The target was the helicase BlpT, or possibly a single domain of it. Its binding site was a mostly helical surface, where a patch of leucines lay among polar and charged residues, together with a loop at the C-terminal end of the chain.

Target sequence: MTDTDPIKRAQTLITDLNKAYQACKQATADDVHFQEQLDSILGFLAKAETVDNRVLIELEKFYQTSSLLMGLSALDPDAPTRAAWRAYDRFHFDQVKTKLSLYGPTIIL

Starting design, an 81-residue helical minibinder: SDEDIKELFENFVKEMKRLLKRNKKLSPELKKEYKEFVDEIEDLLKKGKLDELKEAYKNQPSGVKKAFGPAFESLLSIIKQ

The predicted pose of the binder on its target:
Amino acid sequence: MTDTDPIKRAQTLITDLNKAYQACKQATADDVHFQEQLDSILGFLAKAETVDNRVLIELEKFYQTSSLLMGLSALDPDAPTRAAWRAYDRFHFDQVKTKLSLYGPTIIL
Amino acid sequence: SDEDIKELFENFVKEMKRLLKRNKKLSPELKKEYKEFVDEIEDLLKKGKLDELKEAYKNQPSGVKKAFGPAFESLLSIIKQ
Repeated sequence: MTDTDPIKRAQTLITDLNKAYQACKQATADDVHFQEQLDSILGFLAKAETVDNRVLIELEKFYQTSSLLMGLSALDPDAPTRAAWRAYDRFHFDQVKTKLSLYGPTIIL
Repeated sequence: SDEDIKELFENFVKEMKRLLKRNKKLSPELKKEYKEFVDEIEDLLKKGKLDELKEAYKNQPSGVKKAFGPAFESLLSIIKQ
């Protein structure tokens, strides 16, 4: 198979991110929060079988927390963690953001 | 659905408030600007004025946009087709 399904791809990317993050994780409250988010989304994805609306919503919530923590420099990630985050960010844009935008027209600006 | 999009924006507000409460690296001026943005978004959500969210963001100082742009712009892209 030339492509992995989106759930399996997300699991791989977030597992890689989590693995890289362990080498640079600190003991701050923001590190604890990010670890909780990683654990929560991986646990959720382990139970998911198909890409449905709830999967997309949970992935977007994970993205919100992660990008805010990265954008406010709360985590201070090393280069491998930043690379793993960028790989997830690209996946999120390609597979999650695009699909969620199909459900958005009921709130029209 | 409207409930799903509202859930995402409410989660954004929640995460913003959490970070503002705990982030000790922010100057008082930045904390004020960030809090004003979060409060405005929360107010618009409570009033159901979702059509005003994009303009509220557009009017923010560059410091707010730099800090929150990736997450908030992602959310805005979901509600516009």

All structures here were computed, and every gain, loss or neutral effect was likewise an estimate rather than a measurement. Each round applied mutations to the best binder so far, called the template. Residues of BlpT are marked "target", and all others belong to the binder.

Round 1 tested D2L/R18Y/Q81N, and the predicted verdict was neutral. In helix 1, Y18 still lay against target H33 but lacked the arginine's hydrogen bond to it. Position 2 only grazed the target and position 81 made no lasting contact, so little of the interface was involved.

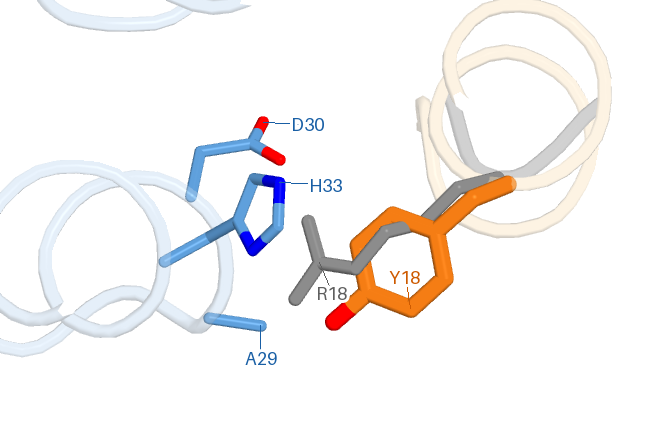
R18Y near target A29, D30 and H33, with the old side chain in gray, the new one in orange and target residues in blue. The close-ups each come from a single predicted structure, whose polar contacts are dashed; a bond that most other predictions lack is treated as absent in the text.

With D2H/N11H/M16K/R22F in round 2, the binder was predicted to hold the target less tightly. H11 hydrogen-bonded to target T65 and the backbone of target K61, while H2 and F22 found no stable partner. M16 had rested on target L68, whereas K16 hardly reached it. A charge beside the leucine patch was a plausible cause, though it was not tested alone.

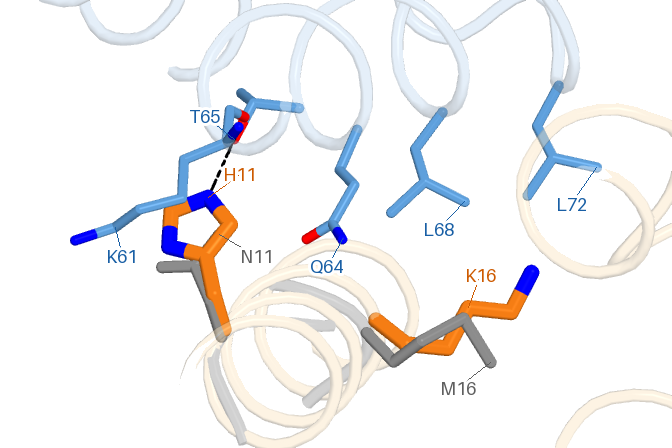
N11H and M16K with target K61, Q64, T65, L68 and L72.

Modelled binding stayed level in round 3, given A67N/P70F/A71L/S77W. L71 extended the alanine's contact with target L68 to target Y63 and Q64. However, N67 let go of target L72, W77 left target K97, and F70 had no consistent contact. The added and lost packing may have cancelled out.

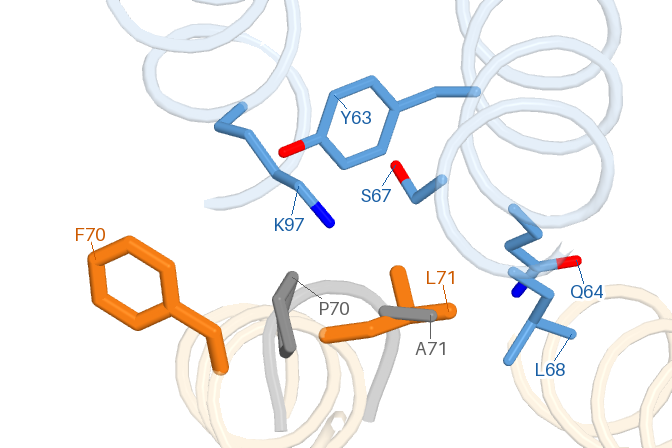
A71L and P70F with target Y63, Q64, S67, L68 and K97.

Round 4 tested D4L/L8Y/R22L, and the predicted verdict was a large loss. In the template, D4 hydrogen-bonded to target N53, and L8 nestled against target I57, E60 and K61. The mutant could not be placed reliably on the target, so there were no new contacts to interpret.

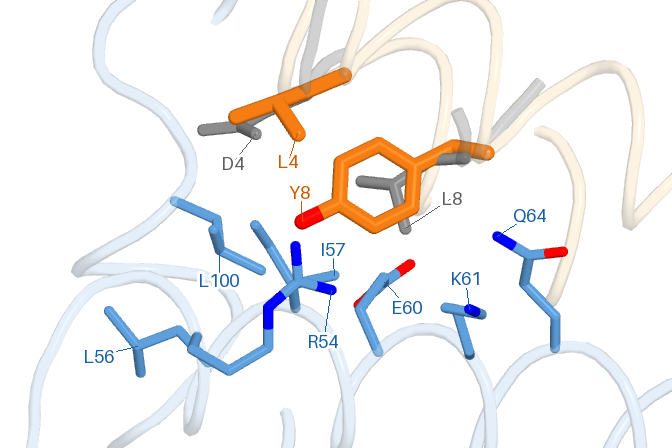
L8Y and D4L with target R54, I57, E60, K61 and Q64.

With E7W/F12L in round 5, the binder was expected to bind about as tightly. E7 had formed salt bridges with target R54 and K61, but also sat near the like charge of target E58. W7 packed against target I57 and K61 instead, apparently an even trade. L12 kept the phenylalanine's contact with target L68 and added target Q64.

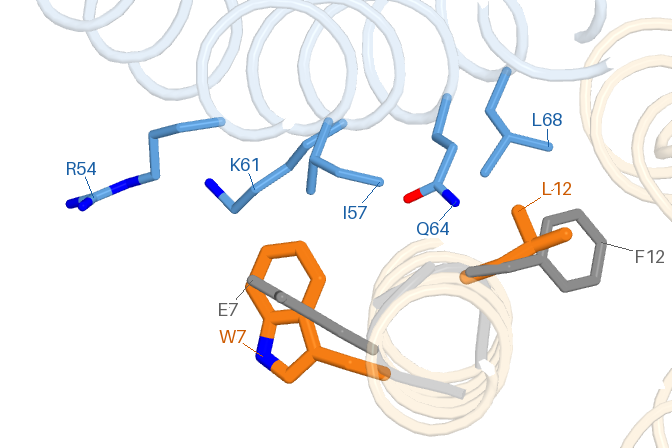
E7W and F12L with target R54, I57, K61, Q64 and L68.

Computed binding held level in round 6, given D4G/E7Y/A71K. G4 gave up the hydrogen bond to target N53, while Y7 leaned on target I57 and hydrogen-bonded to target E58 and K61. K71 lay along target S67 and L68. The new contacts may have offset the loss, although the binder also shifted on the target.

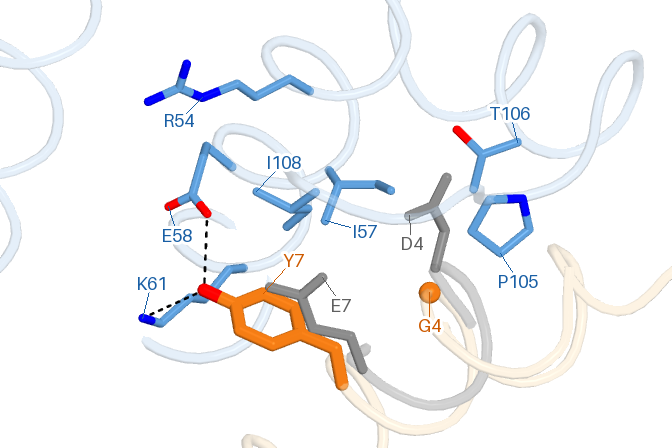
E7Y and D4G with target R54, I57, E58, K61 and P105.

Round 7 tested S1P/L8G/R22Q, and the predicted verdict was a loss. G8 kept the backbone hydrogen bond to target Q64 but had no side chain to cover target I57, E60 and K61. Glycine also tends to destabilize helices. Since positions 1 and 22 were only marginally in contact, L8G was the likeliest cause.

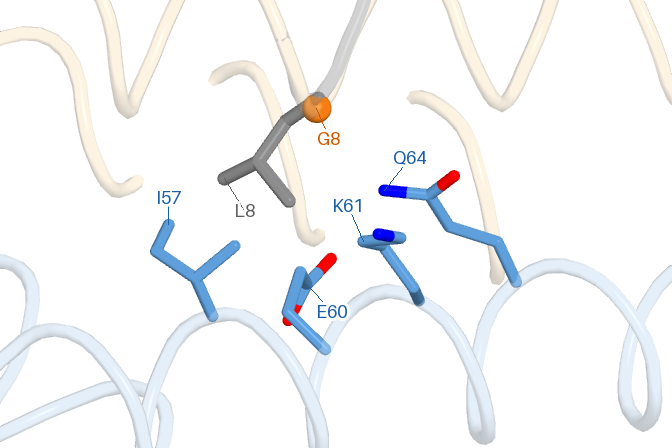
L8G with target I57, E60, K61 and Q64.

With E15N/L19I in round 8, the binder was predicted to bind more tightly. N15 preserved the hydrogen bonds to target H33 and T65. The β-branched I19 stayed on target L69 and L72 and exchanged target L68 for target H33. Nearby, M16 reached target L72, R18 paired with target E36, and N23 hydrogen-bonded to target D30, suggesting that this end of helix 1 sat better. This design became the template.

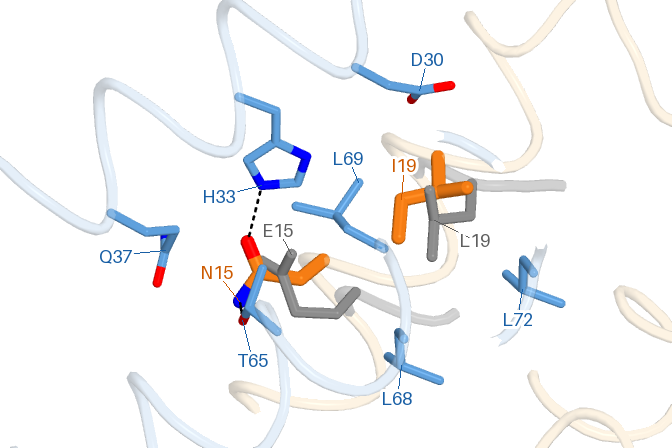
L19I and E15N with target D30, H33, T65, L68, L69 and L72.

Modelled binding dropped in round 9, given N15E/I19L/I78F. The first two mutations undid round 8, and the contacts that M16, R18 and N23 had gained disappeared. In helix 5, F78 kept target L100 but moved from target E60 to target P105. The reversal could explain the drop, leaving the effect of the phenylalanine uncertain.

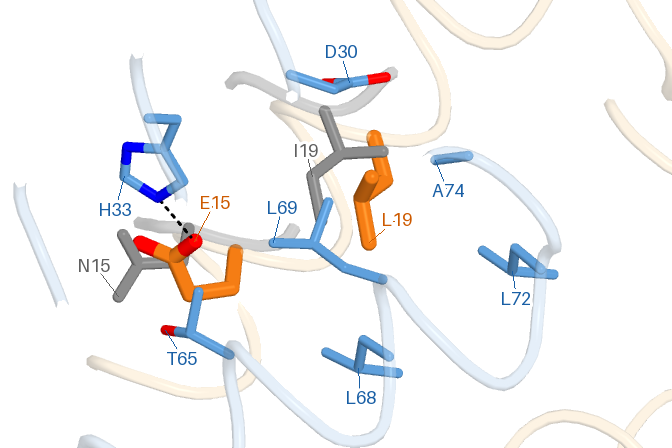
I19L and N15E with target D30, H33, T65, L68, L69 and L72.

Round 10 tested N11H/N15E/R18I/I78M, and the predicted verdict was a gain. H11 added a hydrogen bond to target Q64, and E15 retained those to target H33 and T65. I18 lost the salt bridge to target E36, but R22 formed one with target D30. The flexible M78 met target E60 and L100, as isoleucine had. No single mutation could take the credit, and all four entered the template. With glutamate restored, only I19 remained from round 8.

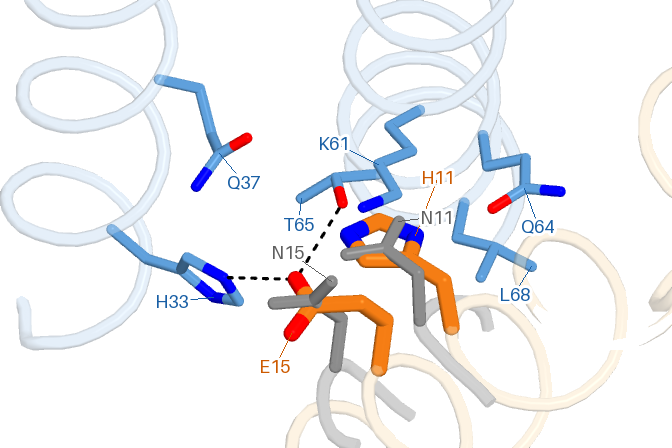
N15E and N11H with target H33, Q37, K61, Q64 and T65.

With L8Y/S77L in round 11, the binder was expected to bind far less tightly. Y8 touched target I57 and P105, losing the leucine's contact with target E60 and its backbone hydrogen bond to target Q64. D4 came off target I57, and E7 lost its salt bridge to target R54. The larger ring seemed to disturb the start of helix 1, outweighing any benefit from L77 settling on target K97.

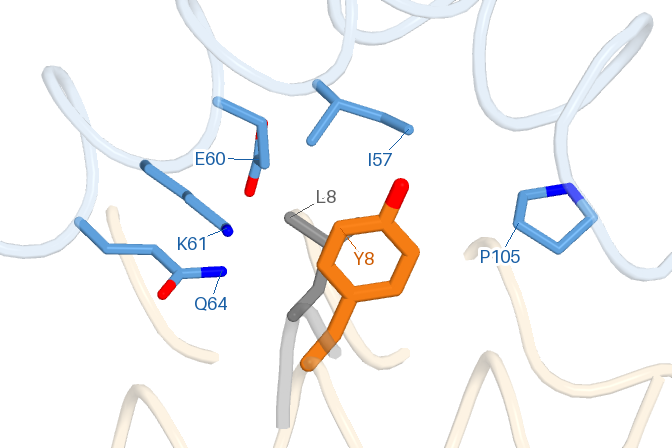
L8Y with target I57, E60, K61, Q64 and P105.

Computed binding fell in round 12, given K25H/S77Y/M78L. The loop residue H25 kept a hydrogen bond to the backbone of target S73, without the lysine's packing. L78 held target L100 but no longer met target E60. These small losses may have mattered more than the closer contact of Y77 with target K97 and S101.

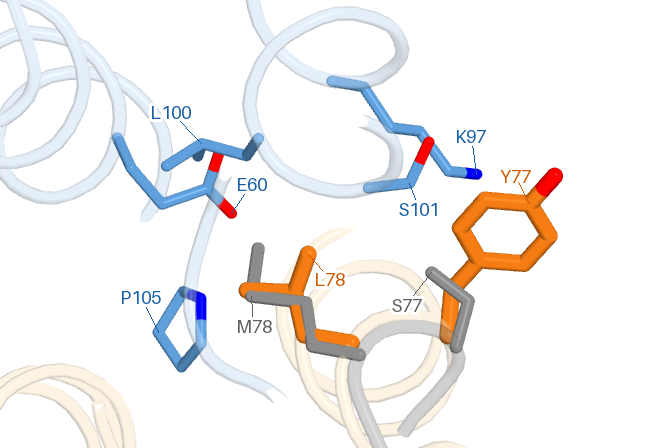
M78L and S77Y with target E60, K97, L100, S101 and P105.

Round 13 tested L8Y/A71G, and the predicted verdict was a large loss. Y8 stayed against target I57 and E60, but the binder shifted, again separating D4 from target I57 and E7 from target R54. G71 only brushed target Q64, where alanine had packed. L8Y had now accompanied three large losses with different companion mutations, strongly suggesting that tyrosine fitted this spot poorly.

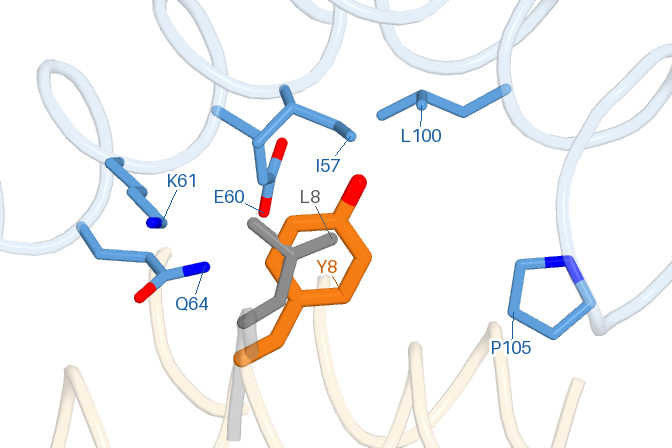
L8Y with target I57, E60, K61, Q64, L100 and P105.

With D2R/K80P in round 14, the binder was predicted to bind about as tightly. D2 and K80 had only skimmed the target's C-terminal loop, so there was probably little to lose. R2 made no lasting contact, and P80 just reached target Y103. Elsewhere, I19 gained target L72 while K25 released target S73.

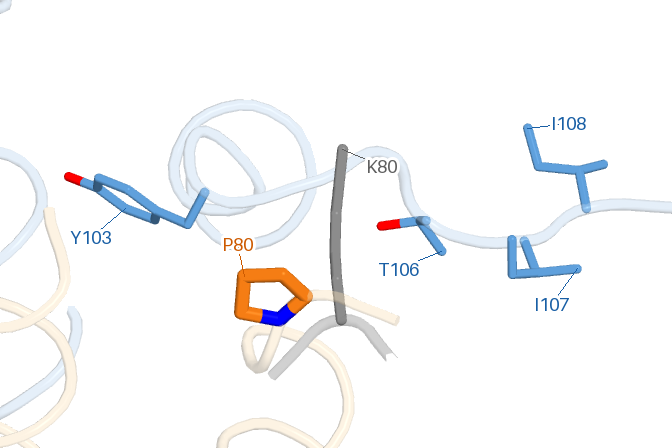
K80P with target Y103, T106, I107 and I108.

Modelled binding dropped sharply in round 15, given M16E/I19M/L20V/L26R. M16 had covered target L68 and L72, whereas E16 kept only the former and brought a carboxylate to a hydrophobic surface. M19 swapped target H33 for target T65, V20 lost a faint contact with target L72, and R26 put another charge near that leucine. As in round 2, charge at the patch was a likely cost, though the four mutations were not separated.

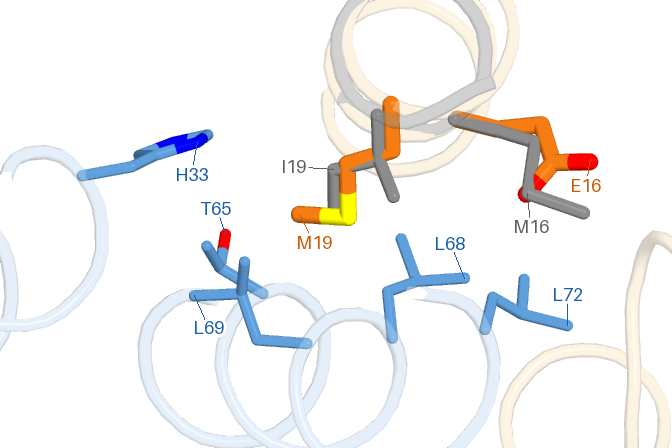
I19M and M16E with target H33, T65, L68, L69 and L72.

Round 16 tested D2E/H11N/Y34V, and the predicted verdict was a gain. E2 remained peripheral, and N11 matched the histidine's packing against target K61 and hydrogen bond to target Q64. In helix 2, V34 lost the tyrosine's contact with target L72. These contacts did not explain the improvement. All three mutations were kept.

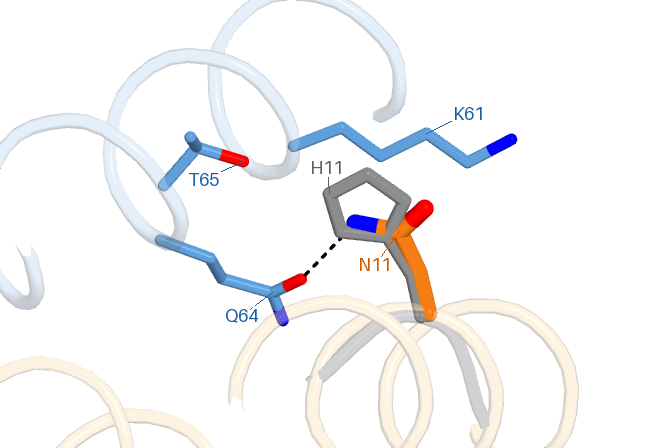
H11N with target K61, Q64 and T65.

The round 16 design was the best overall and was predicted to bind far better than the starting design, from which it differed by D2E/R18I/L19I/Y34V/I78M.

Final sequence: SEEDIKELFENFVKEMKIILKRNKKLSPELKKEVKEFVDEIEDLLKKGKLDELKEAYKNQPSGVKKAFGPAFESLLSMIKQ

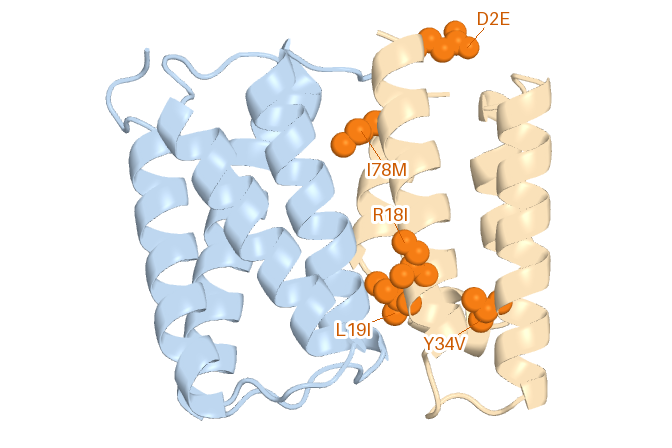
The whole final complex, with the target in pale blue, the binder in pale orange and side chains that differ from the start as orange spheres.

Taken together, the predictions favored a binder whose helix 1 carried most of the interface. They pointed most clearly to leucine at position 8, against target I57 and E60. They also favored hydrophobic side chains at positions 12, 16 and 19 over target L68 and L69, with phenylalanine or leucine at 12, methionine at 16 and isoleucine at 19. Around this core, hydrogen-bonding residues suited the polar rim: asparagine or histidine at 11 for target Q64, and glutamate or asparagine at 15 for target H33 and T65. Salt bridges joined E7 to target R54 and K61, and R22 to target D30, although aromatic residues appeared to be tolerated at 7.

At the binder's other end, the best model placed M78 on target L100, with backbone hydrogen bonds from M78 and K80 to the target loop at I107 and L109. Methionine appeared preferable at 78, though it was never tested alone. The predictions argued against tyrosine or glycine at position 8 and, more tentatively, against either charge at position 16. Larger side chains at position 77 brought no evident benefit.